# Nanobody variants against a small CPxCG-related zinc finger protein

The target is a small CPxCG-related zinc finger protein.

Target sequence: MPQIFDFYCSNPDCGFEMPSGWGYYMYAVADDGERVHCPHPGEMRRAREVIGEDASQKEIDRRTGFNTQCFCIHCATQVDLDLDRDEKACPECQSNAVKTIDELVDEQCPVCEDETVVAEDTGAIA

Starting nanobody, numbered sequentially along the chain: EVQLVESGGGLVQAGGSLRLSCAASGFSISGYPMYWYRQAPGKQRVVVASIDNKGGAFYSNSVKGRFTISRDNAKNTVYLQMNSLKPEDTAVYYCARVTFIHGERIVHWGQGTQVTVSS

Modelled complex:
Amino acid sequence: MPQIFDFYCSNPDCGFEMPSGWGYYMYAVADDGERVHCPHPGEMRRAREVIGEDASQKEIDRRTGFNTQCFCIHCATQVDLDLDRDEKACPECQSNAVKTIDELVDEQCPVCEDETVVAEDTGAIA
Amino acid sequence: EVQLVESGGGLVQAGGSLRLSCAASGFSISGYPMYWYRQAPGKQRVVVASIDNKGGAFYSNSVKGRFTISRDNAKNTVYLQMNSLKPEDTAVYYCARVTFIHGERIVHWGQGTQVTVSS
């Protein structure tokens, strides 16, 4: 079971954070091509609701993937990317200045540029 | 009161140059990354350049190599040097500061300055 983390700038006056969790989530592709979030726990149940209850494992594998939660330095916006399928570029501004949560942690905060981004274990398990 | 005031816009021929200025008041820019956005008629406001507090710069692909963002912290001013201007650069240009409050993205905008590039 993955540990739940809070991701935030250690500067108490900054306010920068990324979504709590573990930095990525599963999605399933609906019939209209939309990526639908499959929340933990129950990713496979949600995926079958989206794709079809009787979908083969091959169809499940084809129509599921993982979004990594990222931050675009250029436009200061959270964006989600499937790094196995998508170009690592901001879908909002097309910049390649995109960082994953893993790349942000223990590095200079991209907003205040003074303190660091920390990953804090919440003690909760999803 | 945070205020951002852009200037330097105008009418210019394609291939020409303009330099935009953004004068900040109510805060010191030295502690913040600063941004230039633009909004063409009927379009969304999109970032074109950003500069971190150490002078590291990022550019949208459409302006890379033609535009240069810079800062003068002593004058509390951000600049956008625009060279090799094209008609598609026609827009209102905005200076911006982006901050976060409890993870919520907050943008402080200037009033904007019009840039018009004639063919």
């Amino acid at each position: 079971m993955p540990q739940i983390f809070d991701f935030y700038c250690s500067n108490p006056d900054c306010g920068f954070e990324m979504p709590s969790g573990w930095g990525y989530y599963m999605y399933a592709v609906a019939d209209d091509g939309e990526r639908v979030h499959c929340p933990h726990p129950g990713e496979m149940r949600r995926a079958r609701e989206v794709i079809g209850e009787d979908a083969s494992q091959k169809e499940i594998d084809r129509r599921t993937g993982f979004n990594t939660q990222c931050f675009c330095i250029h436009c200061a916006t959270q964006v989600d990317l499937d790094l196995d399928r998508d170009e690592k570029a901001c879908p909002e501004c097309q910049s390649n200045a995109v960082k994953t949560i893993d790349e942000l942690v223990d590095e200079q905060c991209p907003v205040c540029e003074d303190e660091t981004v920390v990953a804090e274990d919440t003690g909760a398990i999803a | 009161e945070v205020q951002l005031v852009e200037s330097g816009g105008g009418l210019v021929q394609a291939g020409g140059s303009l330099r935009l200025s953004c004068a900040a008041s109510g805060f010191s820019i030295s502690g913040y990354p600063m941004y230039w956005y633009r909004q063409a008629p009927g379009k969304q406001r999109v970032v074109v350049a950003s500069i971190d507090n150490k002078g590291g710069a990022f550019y949208s692909n459409s302006v890379k190599g033609r535009f240069t963002i810079s800062r003068d912290n002593a004058k509390n001013t951000v600049y956008l040097q625009m060279n090799s201007l094209k008609p598609e650069d026609t827009a209102v240009y905005y200076c911006a500061r982006v901050t976060f409050i409890h993870g919520e993205r907050i943008v402080h905008w200037g009033q904007g300055t019009q840039v018009t590039v004639s063919s």

All structures and effects on binding described here are computed, and none has been tested by experiment.

1. With S50A and G103R, binding is expected to decrease sharply relative to the starting design, which remains the parent. In the parent, S50 of CDR2 hydrogen-bonds to target H74, and G103 of CDR3 forms a backbone-to-backbone hydrogen bond with target G15. Alanine removes the hydroxyl, and arginine may crowd the close approach of the two backbones. The variant has no reliable modeled pose, and either substitution could be responsible.

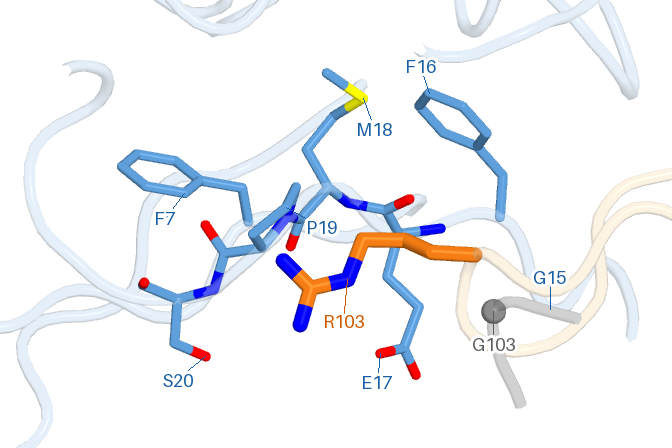
G103R laid onto the parent's pose near target G15, F16 and E17, with the old residue in gray, the new side chain in orange and target residues in blue. In every panel, a dashed line is a polar contact in that particular model; the text follows the consensus of the predictions, so the two can differ.

2. The predicted consequence of F100I is greatly weakened binding. F100 in CDR3 rests against target G15, F16, F71 and V111, a largely hydrophobic patch. With isoleucine, the binder cannot be placed with confidence. The patch probably needs the reach and flat face of the ring, which a shorter, branched side chain lacks.

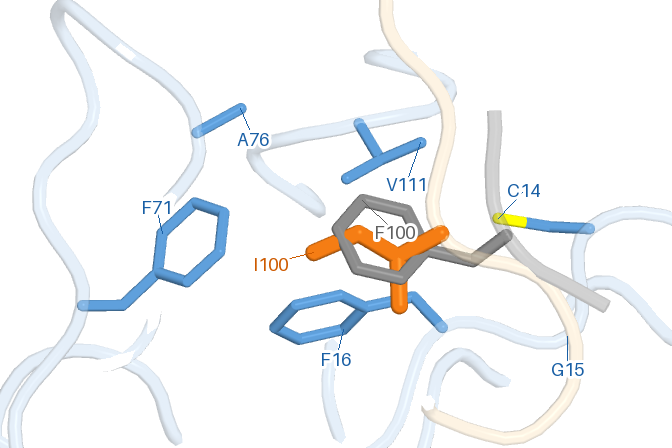
F100I among target G15, F16, F71 and V111.

3. For D52S, the takeaway is that predicted binding improves greatly. D52 in CDR2 holds a negative charge close to target E113, and serine replaces that likely repulsion with a hydrogen bond. Binder P33 and N53 stop packing against E113, but binder K54 gains packing and a backbone hydrogen bond there, plus a salt bridge to target D114. This variant becomes the parent.

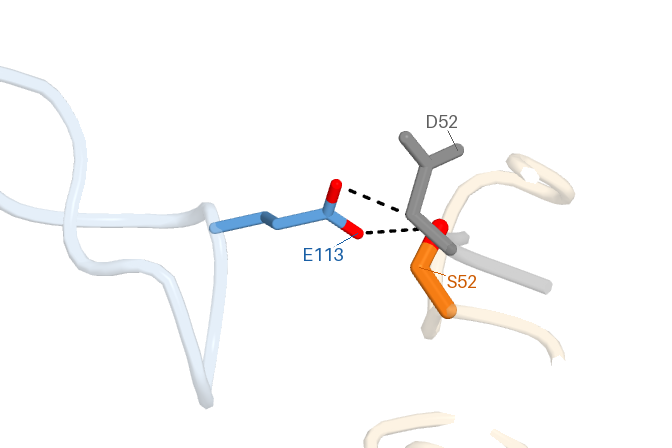
D52S beside target E113.

4. R105Q is modeled as a strongly affinity-reducing change. R105 in CDR3 hydrogen-bonds to the backbone of target C75 and A76. Glutamine can also donate hydrogen bonds, but it is shorter and uncharged and may not reach both carbonyls. The variant yields no dependable complex in which to check this.

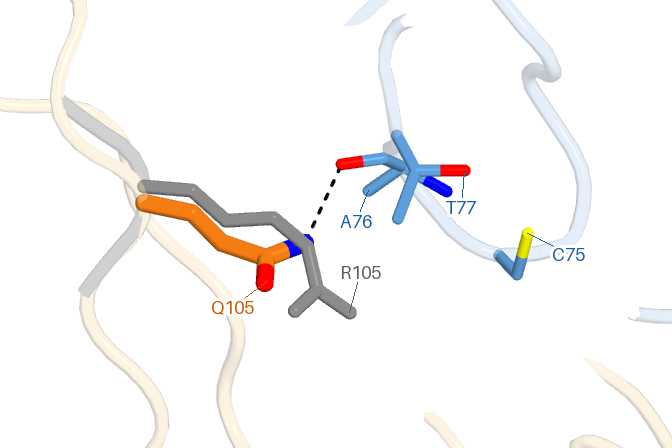
R105Q near target C75, A76 and T77.

5. As for F100P, the binder is predicted to end up binding far worse. The parent's F100 contacts target G15, F16, F71, A76 and V111, whereas the variant finds no convincing placement. Proline removes the aromatic ring and constrains the backbone, so it may also distort CDR3.

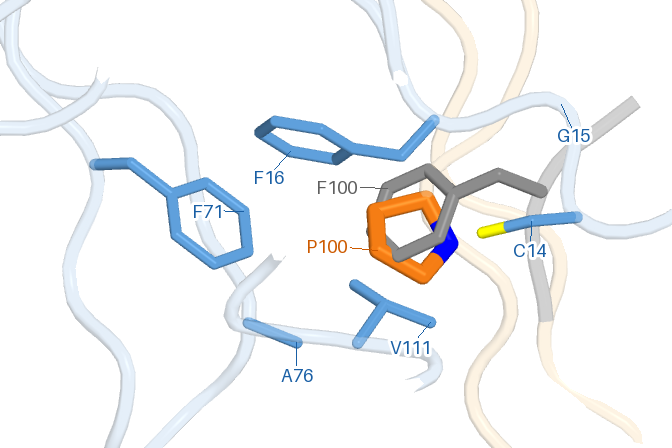
F100P with target G15, F16, F71, A76 and V111.

6. For the variant with I101Y and H102Y, computed affinity declines. Both CDR3 positions lie at the edge of the interface, where I101 grazes target G15 and H102 grazes target G15 and E17. Y101 makes no consistent contact, and Y102 only brushes E17. Elsewhere, framework S60 loses a hydrogen bond to target H74. The two rings appear to add bulk without useful packing, though their separate effects are unknown.

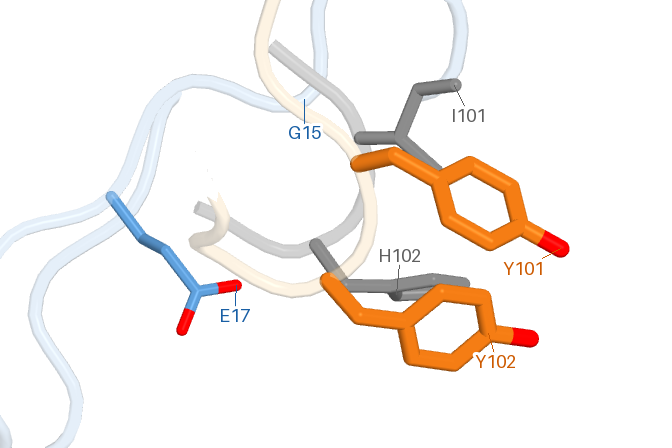
I101Y and H102Y near target G15 and E17.

7. Once G103R and R105T are introduced, binding is expected to fall far below the parent's. The substitutions affect two CDR3 links to the target backbone, from G103 to G15 and from R105 to C75 and A76. No trustworthy pose emerges. Threonine is probably too short to stand in for arginine, and an arginine at position 103 does not appear to compensate.

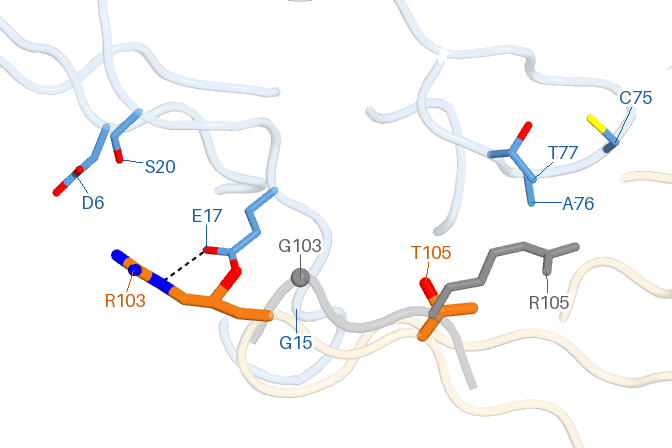
G103R and R105T with target G15, E17, C75 and A76.

8. The modeled consequence of G103L with R105L is much weaker binding. The same links to target G15, C75 and A76 are at stake, and the binder's placement is again uncertain. A leucine side chain cannot donate the hydrogen bonds that R105 makes, and at position 103 it adds bulk where glycine may be needed for a close fit.

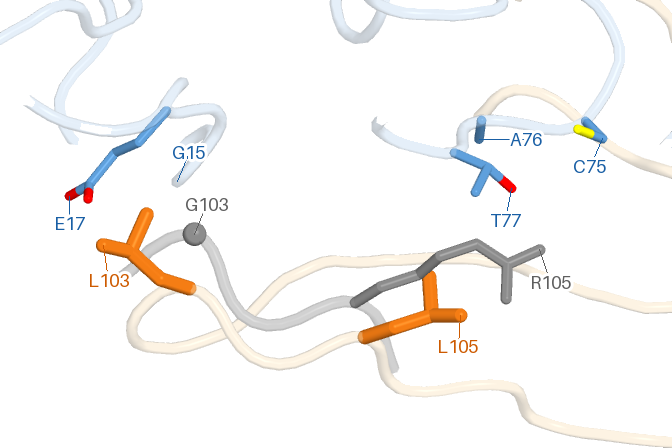
G103L and R105L laid onto the parent's pose near target G15, E17, C75 and A76.

9. The takeaway for S52H with F100L is that predicted binding deteriorates severely. In the parent, S52 hydrogen-bonds to target E113 and F100 covers the patch around target F16 and F71; the variant's contacts cannot be assigned reliably. Histidine may be too large for its site. The result also fits the losses with isoleucine and proline at position 100, although leucine is not tested alone.

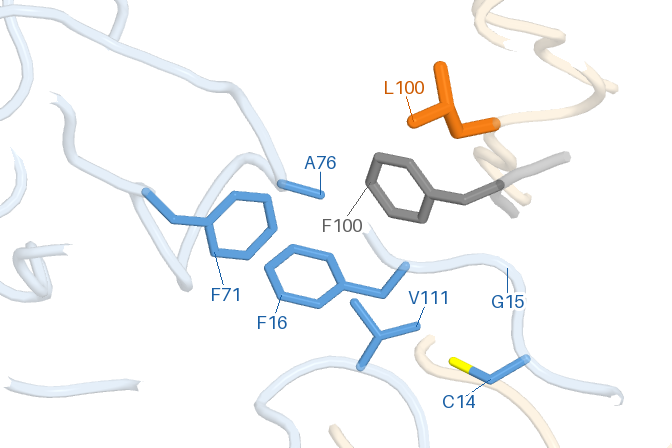
F100L laid onto the parent's pose among target F16, F71, A76 and V111.

10. Together, F58L and H102R are predicted to be an affinity-enhancing change. L58 in CDR2 lies against target I73, H74 and A97, as phenylalanine does, and R102 keeps only glancing contact with target G15 and E17. These unchanged contacts do not explain the gain, though a positive charge near E17 could help. Both substitutions pass into the new parent.

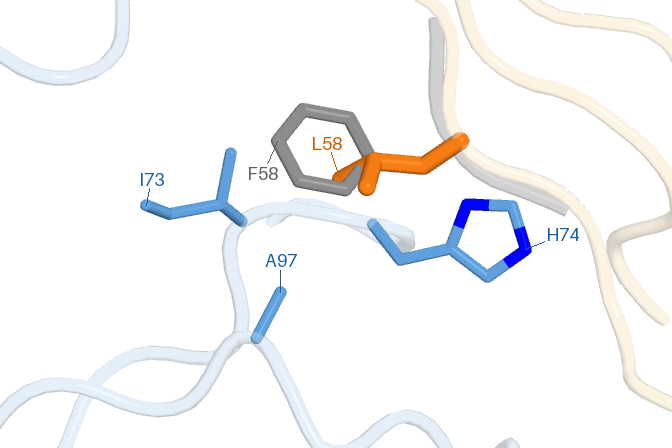
F58L against target I73, H74 and A97.

11. As for N53K with V98I, the binder is expected to end up binding better. K53 in CDR2 keeps the hydrogen bonds to target C112 and E113, and adds packing against C112 and a salt bridge to target D114. I98 in CDR3 sits against target A76 as valine does, while binder P33 loses contact with target V111. The added charge pairing is a plausible cause, but the larger side chain at 98 may contribute. Both substitutions are carried forward.

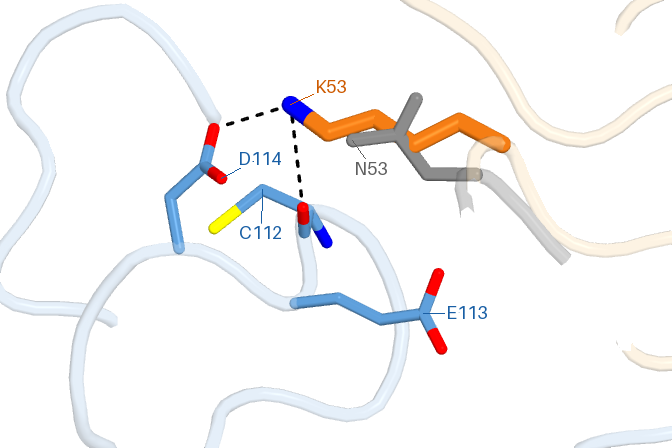
N53K beside target C112, E113 and D114.

12. For the variant with S52N and L58S, predicted affinity declines. N52 still hydrogen-bonds to target E113 and also packs against it, but binder K54 loses its packing and hydrogen bonds with that residue. S58 gains a hydrogen bond to target H74 while giving up contact with target I73 and A97. Either displacement of K54 or reduced hydrophobic contact could account for the loss.

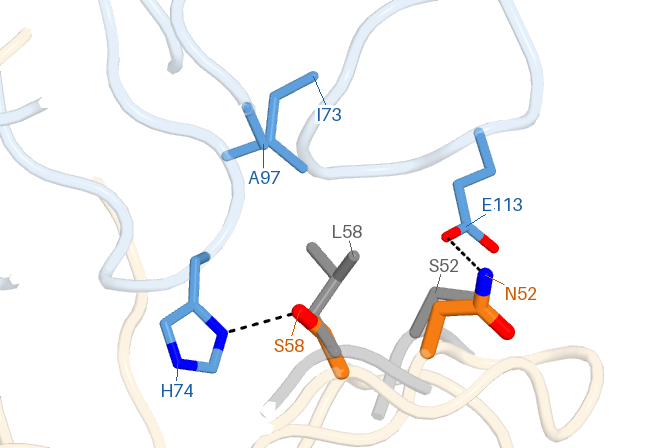
S52N and L58S with target E113, I73, H74 and A97.

13. With I98G and G103P, binding is expected to decrease steeply relative to the parent, and no well-defined complex forms in the model. Glycine at 98 removes the side chain that meets target A76. Proline at 103 has no amide hydrogen and restricts the loop, which probably disrupts backbone pairing with target G15. The two effects cannot be separated.

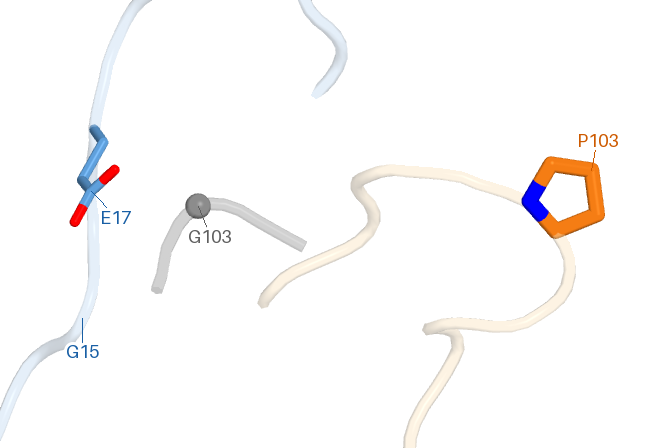
G103P laid onto the parent's pose near target G15 and E17.

14. The computed consequence of Y35Q with S52D is weakened binding. In CDR1, the packing of Y35 against target A76 gives way to a hydrogen bond from Q35 to the backbone of target H74. D52 returns a negative charge beside target E113, and binder K54 loses its contacts there, although binder K53 gains packing. Repulsion would agree with variant 3, but the share due to Y35Q is unknown.

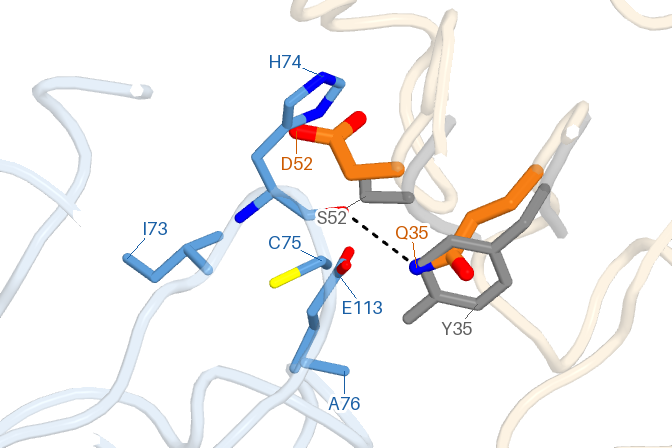
Y35Q and S52D with target H74, A76 and E113.

15. For L58F, the takeaway is that predicted binding holds about steady, and the parent is kept. Either side chain contacts target I73, H74 and A97. Binder K53 loses packing against target C112, and binder K54 its salt bridge to target D114, at little apparent cost. This near tie suggests that H102R matters more than F58L in variant 10, although the surrounding sequence differs.

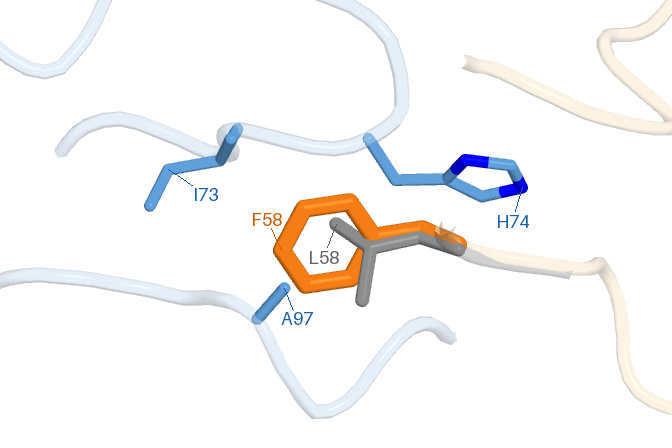
L58F against target I73, H74 and A97.

The best design overall is variant 11, which carries D52S, N53K, F58L, V98I and H102R. It is predicted to bind far better than the starting nanobody, and its interface is modeled with confidence.

Final sequence: EVQLVESGGGLVQAGGSLRLSCAASGFSISGYPMYWYRQAPGKQRVVVASISKKGGALYSNSVKGRFTISRDNAKNTVYLQMNSLKPEDTAVYYCARITFIRGERIVHWGQGTQVTVSS

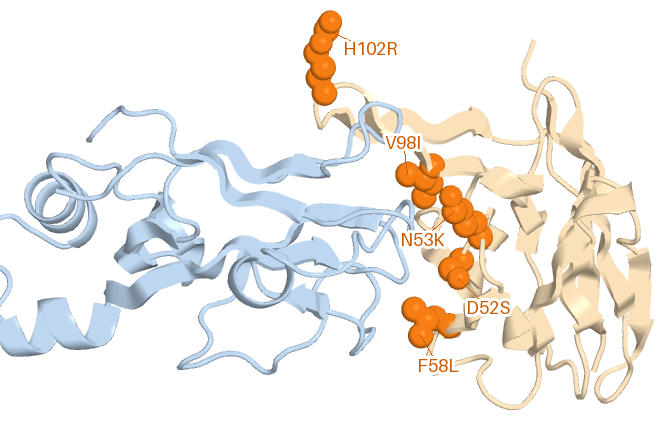
The whole final complex, with the target in pale blue, the binder in pale orange and the side chains that differ from the start as orange spheres.

At the target's acidic E113 and D114 loop, the predictions favor a small, neutral hydrogen-bonding residue, serine, at binder position 52, followed by lysines at 53 and 54. Aspartate at 52 is disfavored. The larger asparagine and histidine also appear only in variants with weaker predicted binding, each alongside another substitution.

Around target H74 and A76, the favored design makes hydrogen bonds through S50 and S60 and packs through Y35, V47, I98 and a hydrophobic residue at 58, where leucine and phenylalanine serve about equally. V47 and S60 are never varied, so their roles rest on modeled contacts alone.

In CDR3, the predictions favor phenylalanine at 100 for the hydrophobic patch, arginine at 105 for the backbone of target C75 and A76, and possibly arginine at 102 near target E17. Glycine at 103 also looks important, although it is only ever replaced in pairs. They argue against removing the ring at 100, shortening the side chain at 105, adding one at 103, or placing tyrosines at both 101 and 102.